The target is a bacterial DUF1499 domain-containing protein.

Target sequence: MYIGNSKVPDHLGVVDGRLAPLPDSPNAVSSQTDNPEKRVEPLPILGDKVNSMEKIKQAILAYGGSTIVNEREEYIHVVFSTPRMKYKDDVEFYIDEANQVIHIRSASRVGHSDLGLNRKRYEELKGLYMQ

Starting antibody Fv, with each chain numbered sequentially: VH: QVQLLESGGGLVQPGGSLRLSCAASGFTVSDYDMSWVRQAPGKGLEWVSGIEGDNGNTYYADSVKGRFTISRDNSKNTLYLQMNSLRAEDTAVYYCAREDPELGSPGALLYWGQGTLVTVSS VL: QSVLTQPPSASGTPGQRVTISCSGSSSNLGFDGVSWYQQLPGTAPKLLIYKASERPSGVPDRFSGSKSGTSASLAISGLQSEDEADYYCSAIDISTWADVFGGGTKLTVL

Computed backbone of the complex, before any changes:
Amino acid sequence: MYIGNSKVPDHLGVVDGRLAPLPDSPNAVSSQTDNPEKRVEPLPILGDKVNSMEKIKQAILAYGGSTIVNEREEYIHVVFSTPRMKYKDDVEFYIDEANQVIHIRSASRVGHSDLGLNRKRYEELKGLYMQ
Amino acid sequence: QVQLLESGGGLVQPGGSLRLSCAASGFTVSDYDMSWVRQAPGKGLEWVSGIEGDNGNTYYADSVKGRFTISRDNSKNTLYLQMNSLRAEDTAVYYCAREDPELGSPGALLYWGQGTLVTVSS
Amino acid sequence: QSVLTQPPSASGTPGQRVTISCSGSSSNLGFDGVSWYQQLPGTAPKLLIYKASERPSGVPDRFSGSKSGTSASLAISGLQSEDEADYYCSAIDISTWADVFGGGTKLTVL
């Protein structure tokens, strides 16, 4: 249980404008998946790339329970821990300036059903981002 | 030899306050997830509050939110439950309990104290 | 009212097998494991089962557990008079992140 939960996945990041494919787990979501049950809407860019990244970081801090792992001008990787069970979820945002959207990938490291936590958290983060 | 010893129970009037202590030995309280569980006379077990060892995050049953505060003092190796605005329905034996990470089972309470009685009565 | 539902009582005679049920919902028993506790009169609870079917050191193998969907079961085979106690199931409810207990089952050994 704890072993897979503690390892940062190797395959995260942006390759050719895309975040990694989703794992088989039922709880993962992405704005770039072809699977409609796991699809979420990307965020809009607000103002410019710099302002959008700042608002993403403010939303992450306001939501709480997280650690920023990597941050670049157009990409951020944050890890959220679930209460009590302490499962790690990797959340990534990629600002695609060319297409004027911010893509999101949110996935648990361990393949557990979580009653839609990755989706629920993204909806709250989106609300915080849009404020 | 893990041991948990609760103290601080007693008789208190409604609206009053009381602080329970759980003195721990054989382990460091900040390394483990711990809980308070209560049992009203003749009734079943009710989880009251918990604190995570690694990050200090706290959780409360709806019945006590806003009135009770779980905390710890690492220098005294002691867990606390501050109980404010006490009500008759808070009358119970209060147990301190600890999880064991080796079980890999969040919420499973392997170690228990013997409890301390809180009576809330006019 | 307890979040997890148990029968209020159960009984058996020495040597028999008795089961105690625990019913919950998708946010507790349907999500993660279940623990079972034995409470002898006048004593603190004792963990009997964790992760639905595992026993801590010192718990005899005549105690066993299972879980399917939103239901869990504790079984006691080879019933003995010292098994007369109250039994509780518990789980974490991920809708609240709180622990929840069943209302308890008083087991009588006839």

All structures here are computed, and every change in binding is a prediction that no experiment has checked.

Round 1 combines VH Tyr59→Lys, VL Phe31→Trp and VL Asp32→Gly. VH Tyr59, in CDR-H2, rests against the target's Pro83 and Arg84, while both VL residues, in CDR-L1, lie against its Met85. Computed binding goes down, and the starting design remains the baseline. The variant has no reliable pose. Trading an aromatic ring for a positive charge beside Arg84 may hurt, but the three effects cannot be separated.

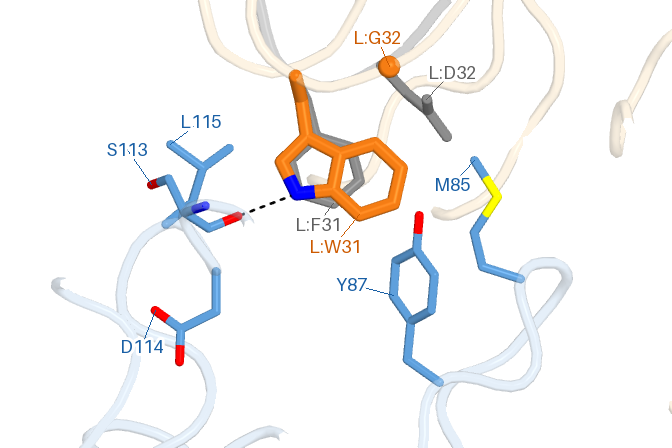
VL Phe31→Trp and VL Asp32→Gly near Met85, Tyr87 and Leu115, with old side chains gray, new ones orange and target residues blue. These views use one predicted model apiece and draw its polar contacts as dashes; the text follows the consensus of the predictions, so the two can differ.

Round 2 tries VL Phe31→Asn, replacing the ring on the target's Met85 with a small amide. Computed binding holds about level, so the baseline stays. The asparagine only grazes the target's Tyr87, His112 and Ser113, which suggests that the phenylalanine contributes little.

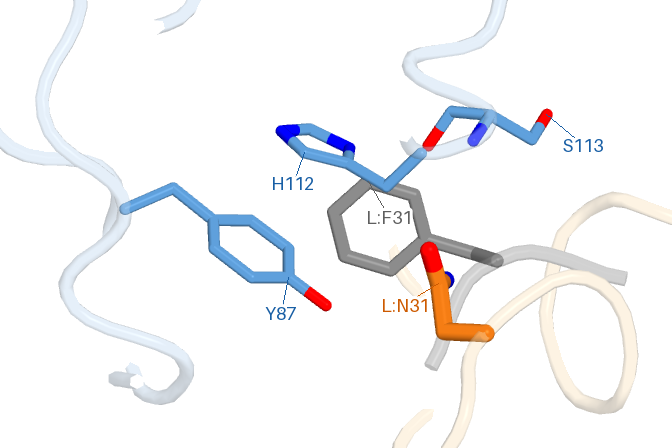
VL Phe31→Asn beside target Tyr87, His112 and Ser113, with the old binder laid onto the new pose.

Round 3 makes VH Asp33→Trp, VH Asp54→Glu and VL Asp99→Gly. The two VH aspartates form salt bridges with the target's Lys86, and VL Asp99 forms one with its Arg84. Computed binding goes down sharply, and the mutations are discarded. No pose can be trusted, but removing two acids and lengthening a third plausibly upsets the pairing with these basic residues.

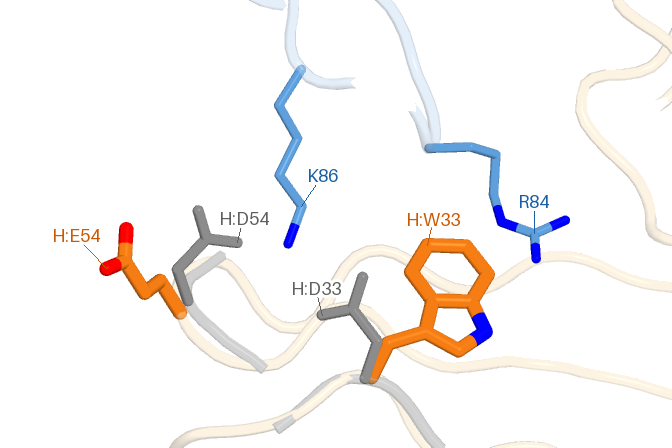
VH Asp33→Trp and VH Asp54→Glu near target Arg84 and Lys86, with the variant laid onto the earlier pose.

In round 4, VL Phe31→Trp alone enlarges the ring that meets the target's Met85. There is no real change in computed binding, and the baseline keeps its phenylalanine. The indole touches both Met85 and Tyr87. Since it is tolerated, the loss in round 1 probably comes from the other mutations or from the combination.

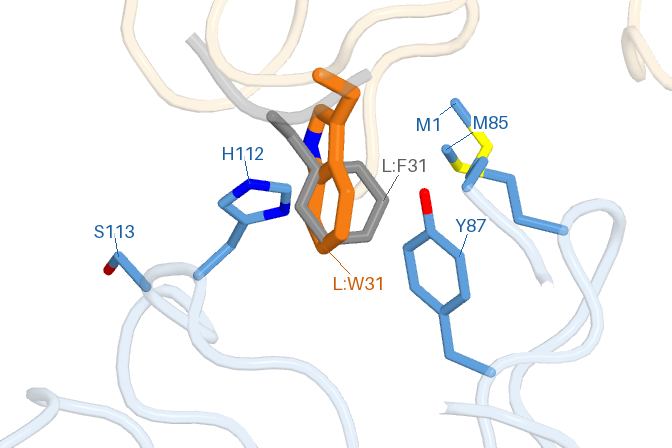
VL Phe31→Trp near target Met85, Tyr87 and His112, with the old binder laid onto the new pose.

Round 5 tests VL Gly33→Phe at a CDR-L1 position with no steady target contact. Computed binding stays much the same, and the mutation is set aside. The new ring lies against the target's Tyr2 and Met85, and VL Ile94 gains a contact with its Asp114. There seems to be room for a ring, though filling it is not enough.

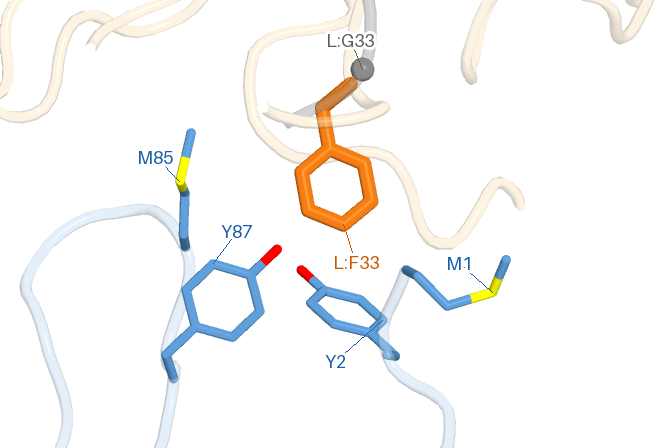
VL Gly33→Phe near target Tyr2, Met85 and Tyr87, with the old binder laid onto the new pose.

Round 6 brings together VH Asp54→Ile, VL Ser27→Gly and VL Ile92→Pro. On the target, these residues respectively pair with Lys86, brush Leu115, and pack against Arg84 and Met85. Down goes computed binding, by a large margin, and the baseline stands. The pose is uncertain. Isoleucine cannot form the salt bridge, and proline may distort CDR-L3, so either could be responsible.

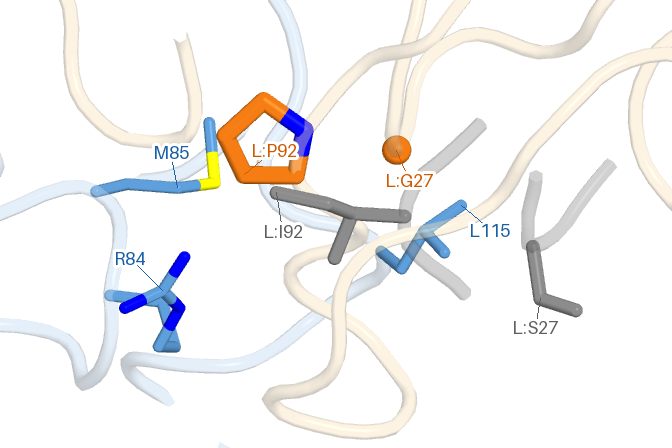
VL Ile92→Pro and VL Ser27→Gly with target Arg84, Met85 and Leu115.

Round 7 makes VL Ala98→Leu in CDR-L3, where the alanine just reaches the target's Arg84. With computed binding essentially unchanged, the alanine stays. Leucine makes the same glancing contact, so its extra carbons apparently find little to pack against.

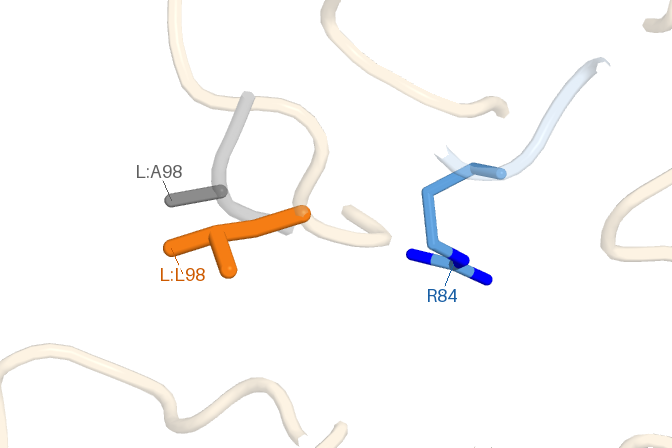
VL Ala98→Leu beside target Arg84.

Round 8 combines VH Glu52→Phe, VH Asp54→Trp and VH Glu99→Arg. VH Glu52 hydrogen-bonds to the backbone of the target's Arg84, VH Asp54 pairs with Lys86, and VH Glu99, in CDR-H3, pairs with the Arg84 side chain. The result is a steep drop in computed binding, and nothing is kept. No dependable pose emerges. Three acids are lost and a positive charge replaces a partner of Arg84, which probably spoils the electrostatic match.

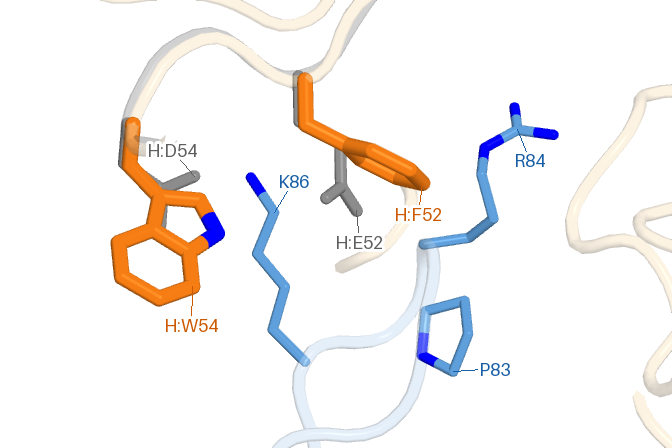
VH Asp54→Trp and VH Glu52→Phe near target Pro83, Arg84 and Lys86, with the variant laid onto the earlier pose.

In round 9 the mutation is VH Gly104→Val, at a CDR-H3 position that skims the target's Met1. Computed binding hardly moves, leaving the baseline as it was. Valine only brushes Met1 and Tyr2, probably too lightly to matter.

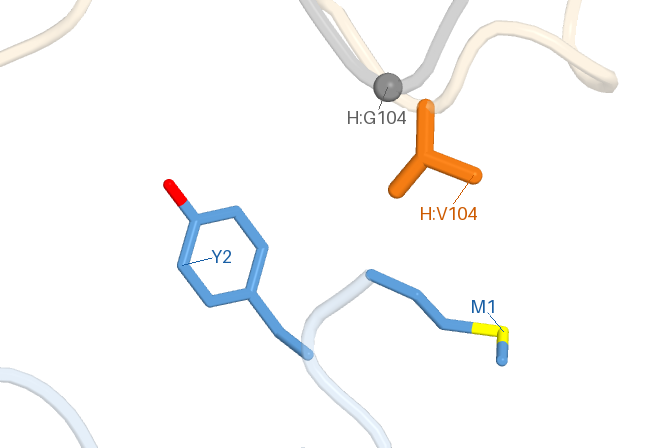
VH Gly104→Val beside target Met1 and Tyr2.

Round 10 introduces VH Tyr59→Asn, VH Gly107→Ser and VL Ile92→Thr. The tyrosine covers the target's Pro83 and Arg84, the glycine grazes Arg84, and the isoleucine sits against Arg84 and Met85. Computed binding goes down, and the set is dropped. The variant cannot be placed with confidence. Smaller, more polar side chains may weaken the packing around this target loop, although no mutation is isolated.

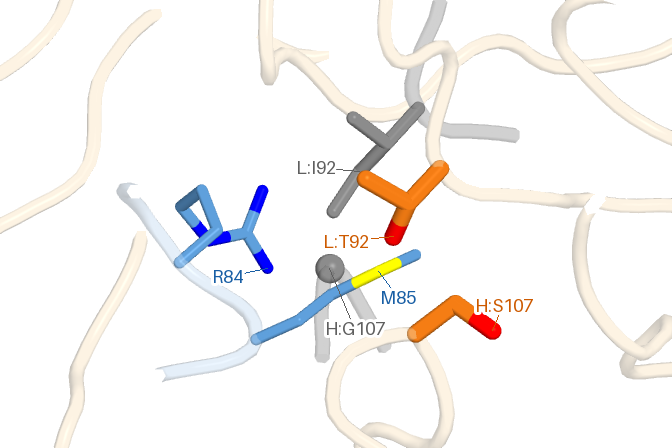
VL Ile92→Thr and VH Gly107→Ser with target Arg84 and Met85.

Round 11 tests VL Ile94→Glu, changing a CDR-L3 residue that lies against the target's Met85 and Leu115. This sends computed binding down, so isoleucine is retained. There is no reliable pose to inspect, but a carboxylate is likely a poor partner for two hydrophobic side chains, and the target's nearby Asp114 may repel it.

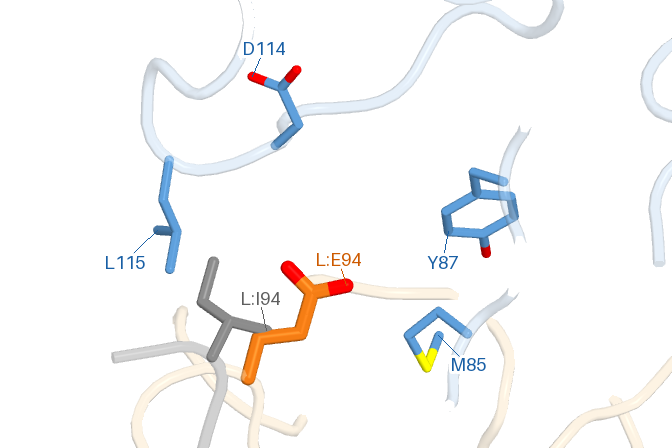
VL Ile94→Glu near target Met85, Asp114 and Leu115.

Round 12 combines VL Ser26→Asn, VL Phe31→Trp and VL Gly33→Phe, all in CDR-L1. The serine brushes the target's Leu115, the phenylalanine meets Met85, and the glycine has no steady contact. Computed binding goes up, and all three enter the baseline. VL Trp31 now packs against the target's Met85, Tyr87, Asp114 and Leu115 and hydrogen-bonds to the Ser113 backbone. VL Phe33 rests on Met85, VL Trp97 gains a contact with Leu117, and VL Asn26 still only brushes Leu115. Neither aromatic mutation helped alone, so the rings may work together, though a contribution from the asparagine cannot be excluded.

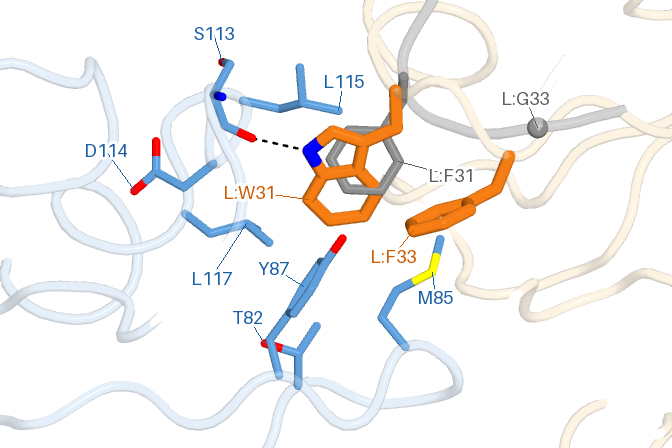
VL Phe31→Trp and VL Gly33→Phe with target residues including Met85, Tyr87, Ser113 and Leu115.

Round 13 adds VL Ser95→Asn in CDR-L3, where the serine makes no lasting target contact. Against the new baseline, computed binding goes up, and the mutation is carried forward. The asparagine hydrogen-bonds to Lys120 on a target helix, probably because its amide reaches farther than the serine hydroxyl.

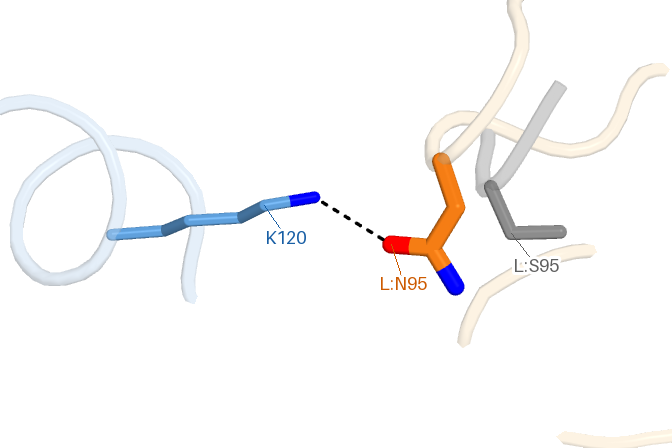
VL Ser95→Asn beside target Lys120.

Round 14 makes VH Asp33→Thr in CDR-H1. This aspartate paired with the target's Lys86 in the starting design but has no steady contact in the current baseline. Computed binding goes up, and threonine is kept. It makes no steady contact either, so the contacts do not explain the gain.

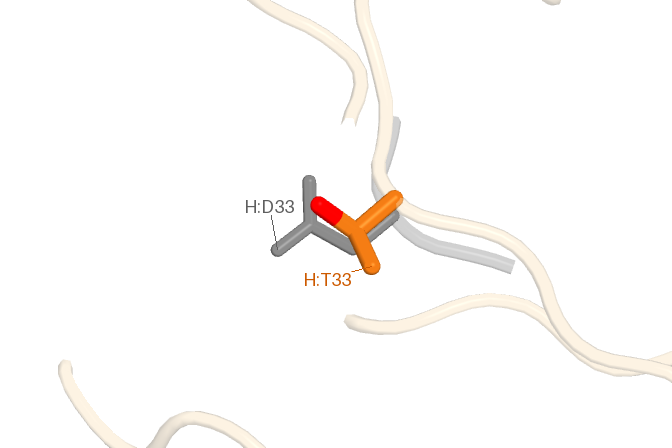
VH Asp33→Thr, with no target residue close enough to be drawn.

The best design carries VH Asp33→Thr together with VL Ser26→Asn, Phe31→Trp, Gly33→Phe and Ser95→Asn. Its computed binding is far above that of the start, and its predicted interface is moderately confident.

Final sequence: VH: QVQLLESGGGLVQPGGSLRLSCAASGFTVSDYTMSWVRQAPGKGLEWVSGIEGDNGNTYYADSVKGRFTISRDNSKNTLYLQMNSLRAEDTAVYYCAREDPELGSPGALLYWGQGTLVTVSS VL: QSVLTQPPSASGTPGQRVTISCSGSNSNLGWDFVSWYQQLPGTAPKLLIYKASERPSGVPDRFSGSKSGTSASLAISGLQSEDEADYYCSAIDINTWADVFGGGTKLTVL

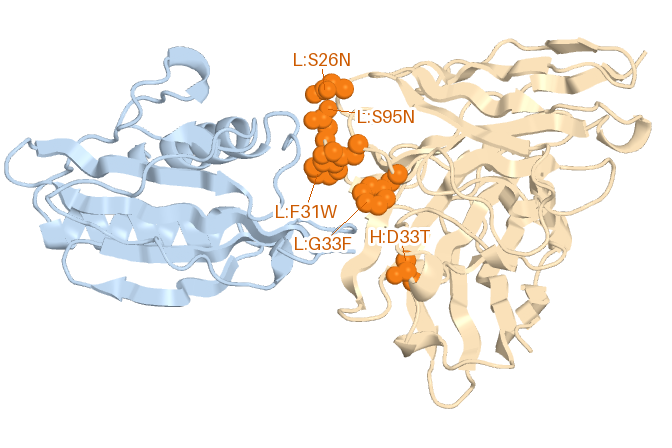
The final complex, with the target pale blue, the binder pale orange and the side chains that differ from the start as orange spheres.

The predictions favor a binder that surrounds the target's Pro83 to Tyr87 with acids and hydrophobic side chains. VH Glu99 and VL Asp99 pair with Arg84, while VH Glu52 and VH Asp54 pair with Lys86. VH Tyr59, VH Pro106, VL Ile92 and VL Trp97 pack around the Pro83 to Met85 loop, and both VH Glu52 and VL Trp97 hydrogen-bond to Arg84. Aromatics at VL 31 and 33, favored as a set with VL Asn26, cover Met85 and Tyr87, with the tryptophan extending to the target's His112 to Leu115 loop. A hydrophobic residue at VL 94 suits Leu115, and an amide at VL 95 suits Lys120.

The predictions disfavor glutamate at VL 94. They also disfavor stripping the acids that face Arg84 and Lys86 or replacing VH Tyr59 and VL Ile92, though that evidence comes only from combined mutations. VH 33 needs no acid in the final design, and extra bulk at the fringe, at VL 98 or VH 104, brings no predicted gain.